The target was a DUF1127 domain-containing protein, with the sequence MAFTTGTSTAPSLLERLVAFKNDLAERHAKNRVYRETLDELQALSGRELADLGMSRGNLKSVAYEAAYGK

The starting antibody Fv, numbered sequentially along each chain, was VH: DVQLQESGPSLVKPSQTLSLTCSVTGDSIISLFWSWIRKFPGNRLEYMGYVSFDGATYYNPSLKSRISITRDTSKNQYYLDLNSVTTEDTATYYCANHAGTYWGQGTLVTVSA VL: DIVLTQSPATLSVTPGNSVSLSCRASQSIDNRLHWYQQKSHESPRLLIKFASTRMSGIPSRFSGSGSGTDFTLSINSVETEDFGMYFCQQLDDTPATFGGGTKLEIK

Predicted complex (target, then binder):
């Protein structure tokens, strides 16, 4: 986890993750981006997910948004 | 296809810093959490830590004062620095994604005077 | 740290016979356990994720079972290419520790 805490209007960590994977989806089969993103997130512990602002219950939705957009 | 490749010295002297590079080539579809794992003589594996796509790190507490994992996104590489090594750091070092689906071939690092 | 205890340390088997490898966790880890195979001079290969989900390309003779603290990797009708080391890894809490391994060798 990054320790920078200054005043910021930067996108949340979740928003940055989604944007990063959307860029990859422009270059790769979107379903593969979905599956690989889900695998990467599912490997994290519950505490690590909480640090990202996520819970196990929303990982599929996050991976889908990352691969396909809203 | 995704390929990971470790590079760096095979011999390091005690008290020095062990520095390794993982080069990620091919399709970089796996991209969120990049790990280092090592295997000691006797087949004991140790999870060392990772760096995330956004630069955040996790380090095994057993190593936290000695380990640094960094990433250069422009080169598609990430790095391990392990300070103040001893002979007990002799191991085969692997880079891998945190999910465990892709691994490099491993590189043996021997710490010896 | 969560300790994973693999048993037996070494398992000798004649090809064609079936075996079971055990991994036991020091606390409940639900199903958050991976199984790896590592042959001599190779990197680890993920066989089973989350206790029971076989990875694509892994032969159906490999299966995983268990939850909580007791986990089993089963190999039905061992083939000669199956000999090597087998490791479990937990992903329930950091660090994501590994078991000590089971060596599968020809009898």
């Amino acid at each position: 986890m990054a320790f920078t805490t200054g005043t910021s209007t930067a996108p949340s960590l979740l928003e940055r993750l989604v944007a990063f994977k959307n860029d990859l989806a422009e270059r790769h089969a979107k379903n593969r981006v979905y599956r690989e993103t889900l695998d990467e997130l599912q490997a994290l512990s519950g505490r690590e997910l909480a640090d990202l602002g996520m819970s196990r219950g929303n990982l599929k939705s996050v991976a889908y948004e990352a691969a396909y957009g809203k | 296809d995704v390929q990971l490749q470790e590079s760096g010295p095979s011999l390091v002297k005690p008290s020095q810093t062990l520095s390794l590079t993982c080069s990620v080539t091919g399709d970089s579809i796996i991209s969120l959490f990049w790990s280092w794992i090592r295997k000691f003589p006797g087949n004991r594996l140790e999870y060392m830590g990772y760096v995330s796509f956004d630069g955040a790190t996790y380090y095994n507490p057993s190593l936290k004062s000695r380990i640094s994992i960094t990433r250069d996104t422009s080169k598609n590489q990430y790095y391990l620095d392990l300070n103040s090594v001893t002979t007990e750091d002799t191991a085969t070092y692997y880079c891998a994604n945190h999910a465990g689906t892709y691994w490099g071939q491993g590189t043996l690092v021997t710490v010896s005077a | 740290d969560i300790v994973l205890t693999q048993s037996p340390a070494t398992l000798s088997v004649t090809p064609g016979n079936s075996v079971s490898l055990s991994c036991r966790a020091s606390q409940s880890i639900d199903n958050r356990l991976h199984w790896y195979q590592q042959k001599s001079h190779e990197s680890p290969r993920l066989l089973i994720k989350f206790a029971s989900t076989r990875m694509s390309g892994i032969p159906s003779r490999f299966s995983g079972s268990g939850s909580g603290t007791d986990f089993t990797l089963s190999i039905n009708s061992v083939e000669t290419e199956d000999f090597g080391m087998y490791f479990c890894q937990q992903l329930d809490d950091t660090p994501a520790t590994f078991g000590g391994g089971t060596k599968l060798e020809i009898k």

All structures and effects on binding were computed rather than measured.

The first step combined VH I30Q and F33H in CDR-H1 with VL T94G in CDR-L3. The original residues rested against target Glu36, Leu44 and Glu48, respectively. The predicted verdict was greatly reduced binding. No reliable pose emerged, so the individual effects could not be traced, and the starting design remained the incumbent.

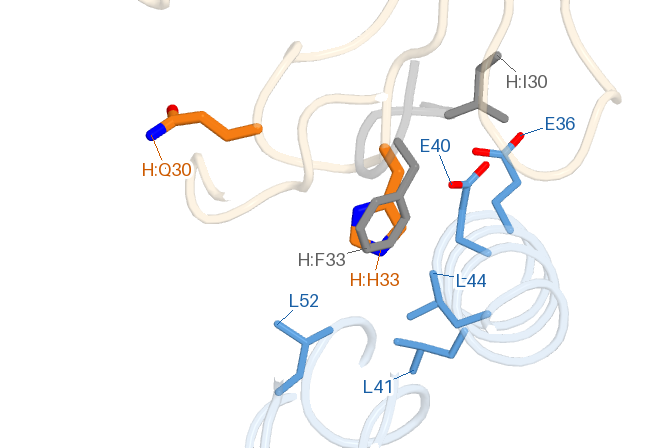
VH F33H and I30Q near target Glu36, Glu40 and Leu44, with old side chains gray, new ones orange and target residues blue. In every panel, a dashed line is a polar contact in that particular model; the description keeps to bonds found in a majority of the models.

Next, VH I29A accompanied VL L91V and D92L in CDR-L3. VH Ile29 lay against target His28, Arg32, Val33 and Glu36, VL Leu91 met target Ala43, and VL Asp92 grazed target Ser45. Predicted binding worsened sharply. The complex could not be modelled with confidence, although shortening two hydrophobic side chains plausibly cost packing.

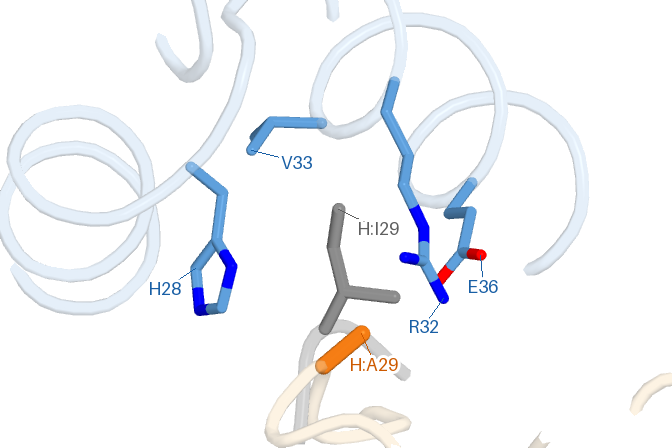
VH I29A beside target His28, Arg32, Val33 and Glu36.

VH I29H was then tried with Y50H and A56F in CDR-H2. VH Ile29 had the contacts just described, VH Tyr50 packed against and hydrogen-bonded to target Glu48, and VH Ala56 brushed target Met1. The variant showed a loss in predicted affinity. VH His50 kept the hydrogen bond and VH Phe56 reached target Leu13, but VH His29 found no stable partner. The new contacts apparently did not repay the packing surrendered.

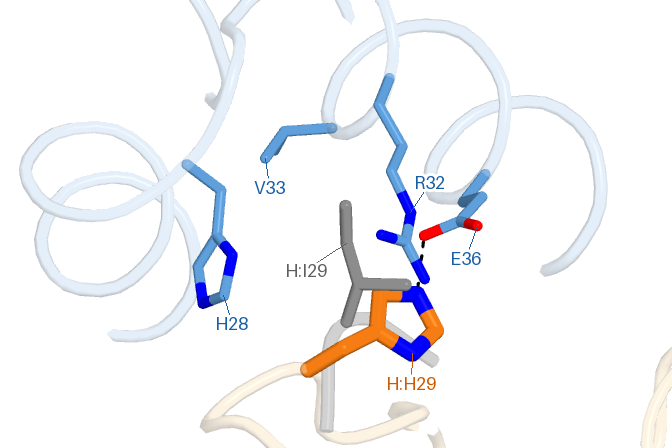
VH I29H with target His28, Arg32, Val33 and Glu36.

The fourth step introduced VH S28N and D54E with VL D92Q. VH Ser28, in CDR-H1, skimmed target Leu24, and VL Asp92 skimmed target Ser45. VH Asp54, in CDR-H2, touched target Leu13 and formed a salt bridge with target Arg16. Here the mutations raised predicted binding, and the variant became the incumbent. VH Asn28 made a backbone hydrogen bond to target His28, while the other two positions kept their partners. Neighboring CDR-H1 contacts also shifted, so the gain may have reflected a reseated loop, although no mutation was tested alone.

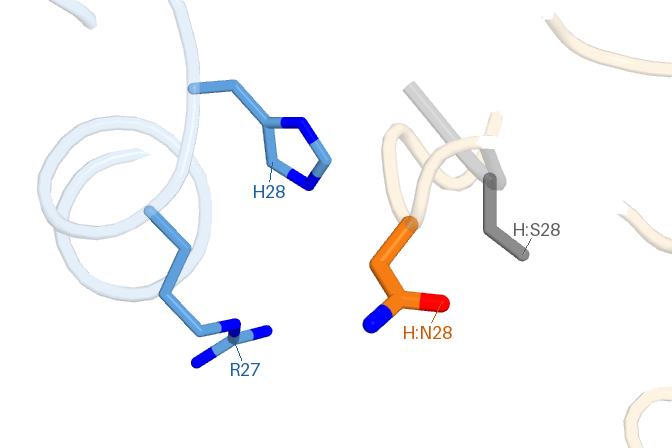
VH S28N near target Arg27 and His28.

VH S31G and L32P, both in CDR-H1, were combined with VL Q92Y. VH Ser31 and the backbone of VH Leu32 hydrogen-bonded to target Glu40, and the leucine also contacted target Leu17, Phe20 and Lys21. VL Gln92 grazed target Ser45. The modelled hold on the target became much looser. Both hydrogen bonds vanished, VH Pro32 touched only target Glu40, and VL Tyr92 added little. Proline lacks a backbone NH and restricts loop shape, making it a likely contributor.

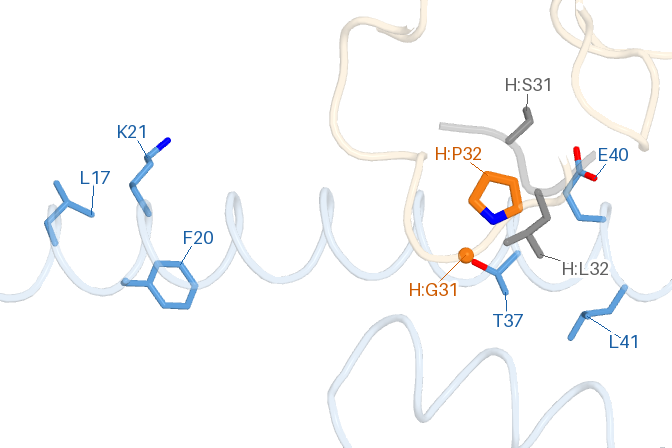
VH L32P and S31G near target Leu17, Phe20, Lys21 and Glu40.

VH Y50K and VL L91Y replaced the tyrosine bonded to target Glu48 and the leucine against target Ala43. The pair rendered the binder far less sticky in the prediction. VH Lys50 formed a salt bridge with target Glu48, and VL Tyr91 still met target Ala43, but VL Arg32 lost its hydrogen bonds to the backbone of target Gln42 and Leu44. The larger ring may have displaced that arginine.

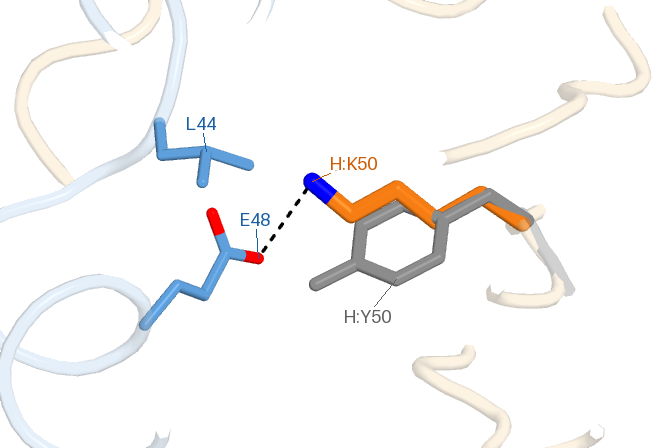
VH Y50K with target Leu44 and Glu48.

VH D27T and I30L came next, both in CDR-H1. In the incumbent, VH Asp27 formed a salt bridge with target Arg32, and VH Ile30 lay against target Phe20 and Leu24, its backbone bonded to target Lys21. The computed verdict was essentially unchanged binding, so the incumbent stayed. Neither new residue held a contact, but VH Leu32 reached target Glu36 and VH Phe53 reached target Leu41. The loops seemed able to trade one set of contacts for another.

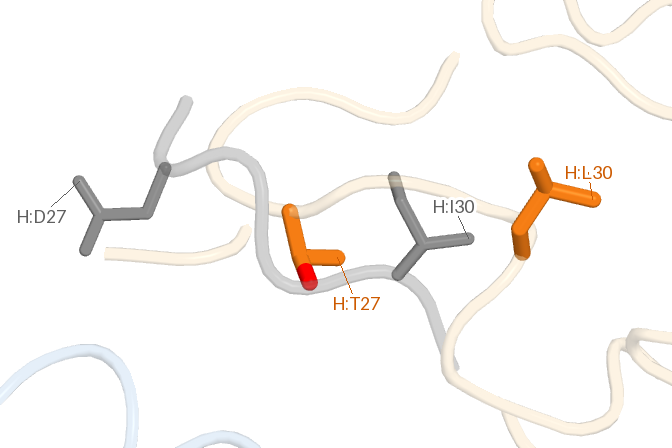
VH I30L and D27T, with the old binder laid onto the new pose and no target residue close enough to draw.

VH N28H was paired with VH H98M in CDR-H3. VH Asn28 had its backbone bond to target His28, while VH His98 packed against target Ala43 and hydrogen-bonded to its backbone. Predicted binding worsened. The new histidine made no lasting contact. VH Met98 kept the packing and bonded through its backbone to target Glu40, but lost the bond to target Ala43. Either mutation could have been responsible.

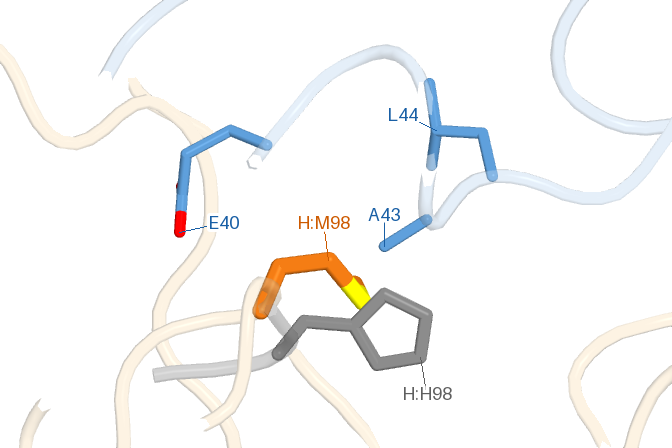
VH H98M near target Glu40, Ala43 and Leu44.

The ninth step combined VH S31G, F53S and H98L. VH Ser31 bonded to target Glu40, VH Phe53 in CDR-H2 covered target Arg16, Leu17 and Phe20, and VH His98 held target Ala43. The variant showed no appreciable change in predicted affinity and was not kept. VH Ser53 lost contact and VH Gly31 only brushed target Glu40, but VH Leu98 packed against target Ala43 and Leu44 and made a backbone bond to Glu40. This and new packing by VH Ile30 may have offset the losses.

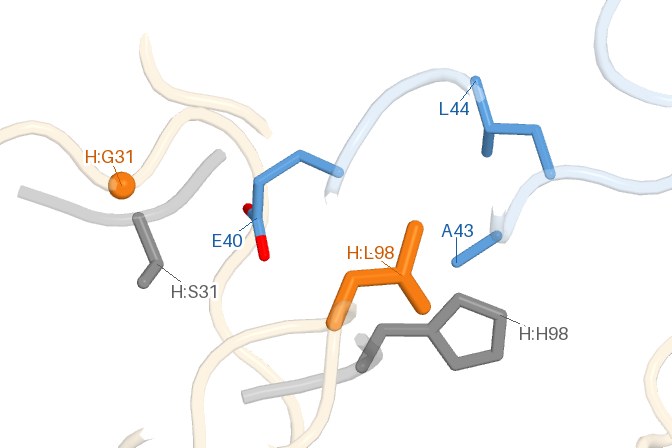
VH H98L and S31G near target Glu40, Ala43 and Leu44.

VH F53S was then paired with VH N28S, changing the ring against target Arg16, Leu17 and Phe20 and the residue bonded to target His28. Here the mutations kept predicted binding about steady, and the incumbent stood. VH Ser53 again had no partner, and VH Ser28 merely grazed target Arg32. Two neutral results without the ring suggested that this hydrophobic contact was dispensable.

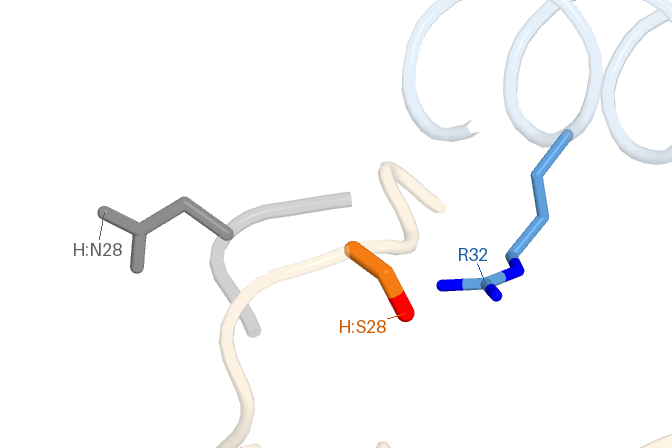
VH N28S near target Arg32, with the old binder laid onto the new pose.

VH F53L altered the same ring, alongside VL R32M in CDR-L1. VL Arg32 hydrogen-bonded to the backbone of target Gln42 and Leu44, despite lying near the like charge of target Arg56. The predicted hold became looser. VH Leu53 made no stable contact, and VL Met32 rested against target Arg56 without the hydrogen bonds. Since losing the ring had been tolerated, the arginine was the likelier cause, its bonds apparently outweighing any repulsion.

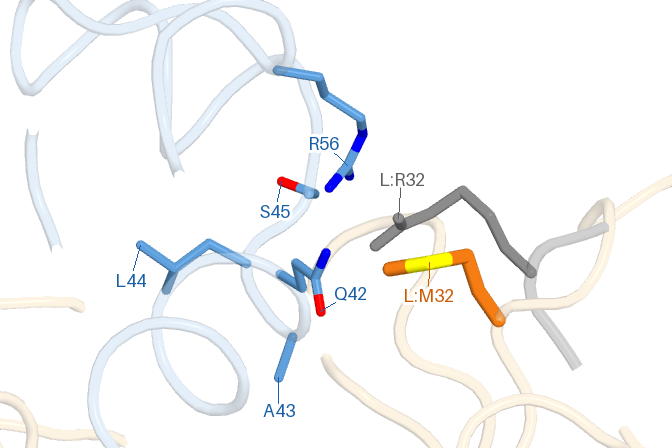
VL R32M near target Gln42, Leu44 and Arg56.

VL R32Y and L91I changed that arginine and the leucine touching target Ala43. In the calculation, they rendered the binder much less sticky. No dependable pose was obtained, leaving the cause unresolved, although tyrosine could hardly have reproduced arginine's array of hydrogen-bond donors.

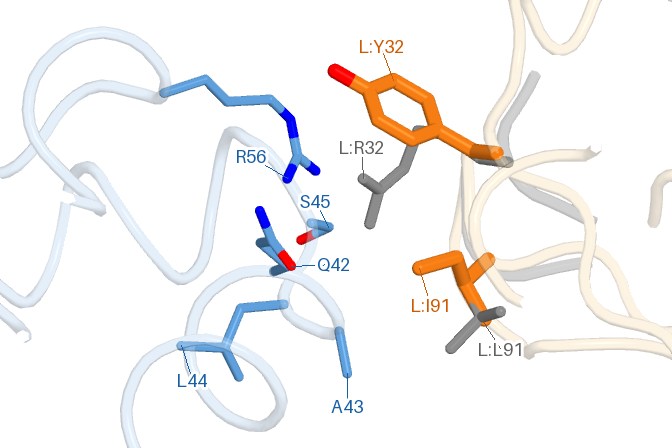
VL R32Y and L91I with target Gln42, Ala43, Leu44 and Arg56.

VH I30V accompanied VH A99W in CDR-H3. VH Ile30 contacted target Phe20, Lys21 and Leu24, and VH Ala99 sat against target Asp39 and Glu40. The predicted verdict was greatly reduced binding. VH Val30 lost contact. VH Trp99 extended to target Ala43, but VH His98 lost its hydrogen bond there and VH Tyr102 no longer packed against target Glu36. The bulky indole probably disturbed a close fit.

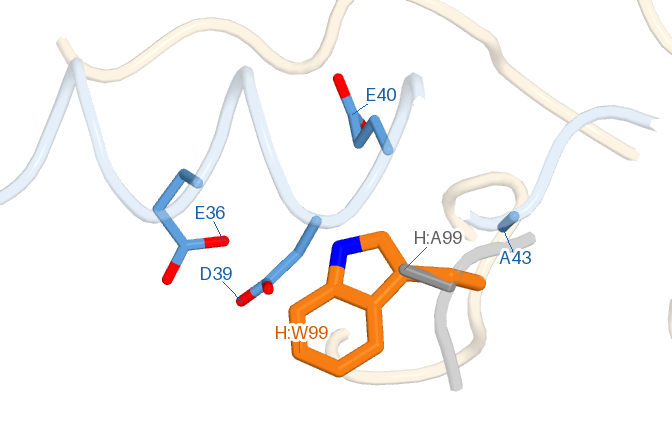
VH A99W near target Glu36, Asp39, Glu40 and Ala43.

VH D27W and I29S replaced the aspartate paired with target Arg32 and the isoleucine against target His28, Arg32 and Glu36. Computed binding worsened markedly. VH Trp27 spread over those three residues and target Val33, while VH Ser29 touched nothing consistently. The salt bridge had proved expendable earlier, so the lost isoleucine or the added bulk seemed the better explanation.

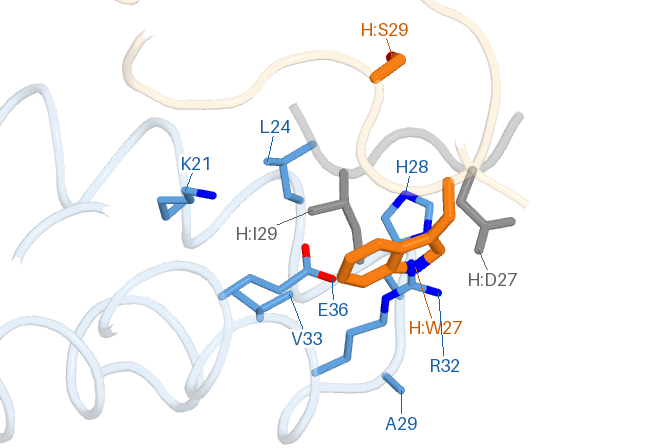
VH D27W and I29S near target His28, Arg32, Val33 and Glu36.

VL R32Q was combined with the framework mutation VL K49R. VL Arg32 bonded to the backbone of target Gln42 and Leu44, and VL Lys49 formed a salt bridge with target Asp39. The variant showed a large loss in predicted affinity. VL Arg49 kept the bridge and added a hydrogen bond to target Gln42, but VL Gln32 made only glancing contacts. Glutamine was probably too short to replace the arginine's bonds.

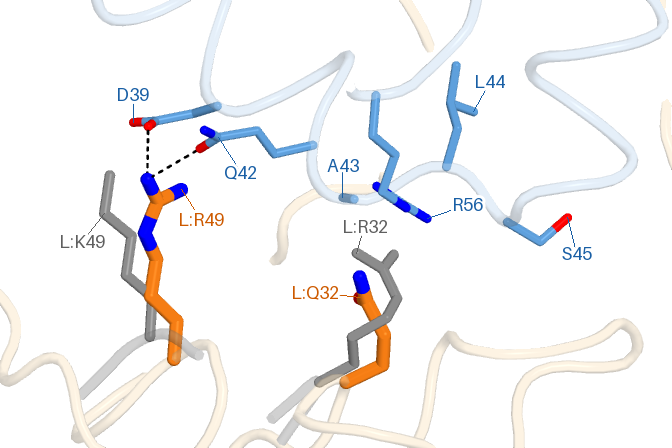
VL R32Q and K49R near target Asp39, Gln42, Leu44 and Arg56.

VL F50H, in CDR-L2, and VL L91S changed the residues packed against target Gln42 and Ala43, respectively. Here the mutations lowered predicted binding substantially. VL His50 gained a bond to the backbone of target Gln42, but VL Ser91 only skimmed the surface, and VH His98 lost its bond to target Ala43. The leucine may have helped seat this helix end between VH and VL.

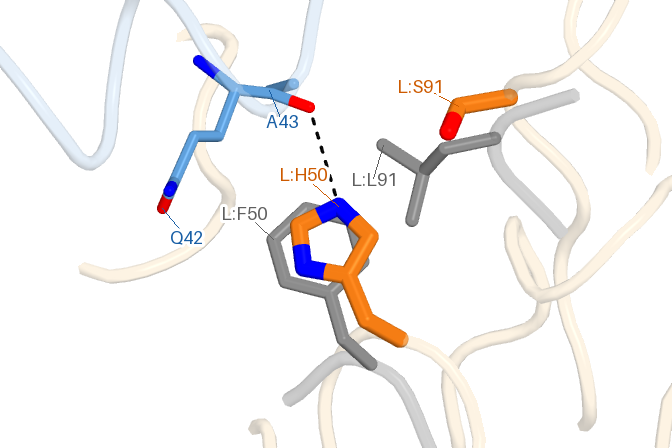
VL L91S and F50H beside target Gln42 and Ala43.

The next step introduced VH F33Y and T101E. VH Phe33 lay against target Leu44, and VH Thr101, in CDR-H3, brushed target Asp39. The predicted hold became tighter, and this variant became the incumbent. VH Tyr33 retained target Leu44 and added packing and a backbone hydrogen bond to target Glu40. VH Glu101 formed a salt bridge with target Arg35, although it approached the acidic target Glu36 and Asp39. Either mutation, or both, could have supplied the gain.

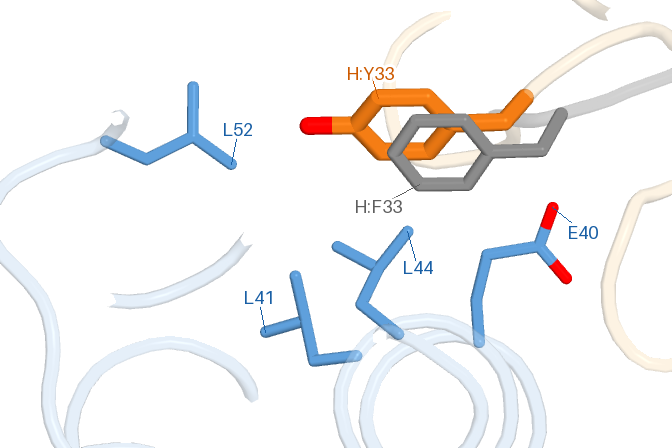
VH F33Y near target Glu40, Leu41 and Leu44.

VH D27E and Y33H then changed the aspartate paired with target Arg32 and the tyrosine against target Glu40 and Leu44. They rendered the binder far less sticky in the model. VH Glu27 lost the salt bridge and lay near the like charge of target Glu36. VH His33 kept target Glu40 but lost Leu44. Repulsion and a smaller, more polar ring may both have contributed.

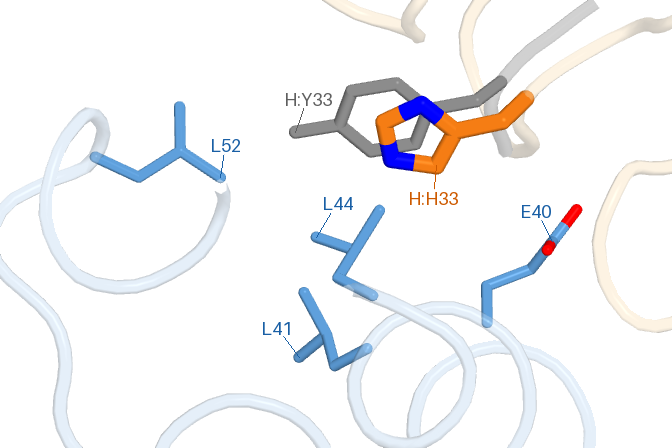
VH Y33H near target Glu40, Leu41 and Leu44.

The best design carried VH S28N, F33Y, D54E and T101E with VL D92Q. Its predicted binding was far better than that of the start, and its interface was modelled with moderate confidence. Its sequence was VH: DVQLQESGPSLVKPSQTLSLTCSVTGDNIISLYWSWIRKFPGNRLEYMGYVSFEGATYYNPSLKSRISITRDTSKNQYYLDLNSVTTEDTATYYCANHAGEYWGQGTLVTVSA VL: DIVLTQSPATLSVTPGNSVSLSCRASQSIDNRLHWYQQKSHESPRLLIKFASTRMSGIPSRFSGSGSGTDFTLSINSVETEDFGMYFCQQLQDTPATFGGGTKLEIK

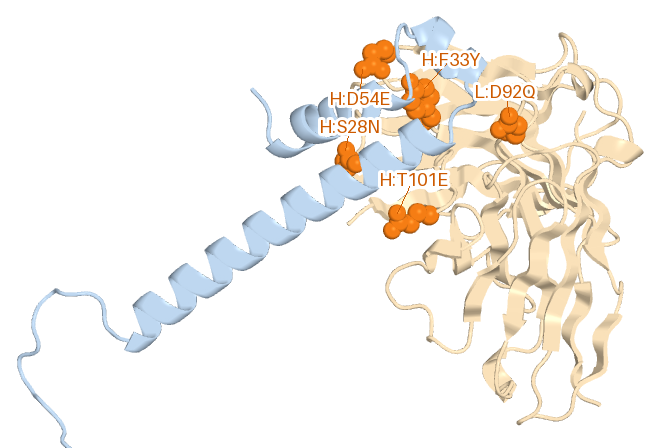
The final complex, with the target pale blue, the binder pale orange and side chains differing from the start as orange spheres.

The predictions favored a binder centered on the target helix from Arg32 to Ala43 and the residues just beyond it. At the helix end, they favored arginine at VL 32 to bond to the target backbone and leucine at VL 91 against target Ala43. Every variant altering either fared worse, though always with other mutations present. Large aromatic residues suited VH 33 and 50, with tyrosines covering target Leu44 and Glu48. Target Glu40 was held by hydrogen bonds from VH Tyr33, Asn97, His98 and Ala99, the last apparently needing to stay small. Along the helix, VH Asn28 bonded to target Glu36 and Thr37, while VH Asp27, VH Glu101 and VL Lys49 complemented target Arg32, Arg35 and Asp39, respectively.

The predictions disfavored variants with proline at VH 32, tryptophan at VH 27 or 99, histidine at VH 33, or replacements for VH Ile29 or Tyr50. Contacts from VH Phe53 to the target's N-terminal region appeared optional. A new salt bridge or hydrogen bond offered little when it came with the loss of established bonds at the helix end.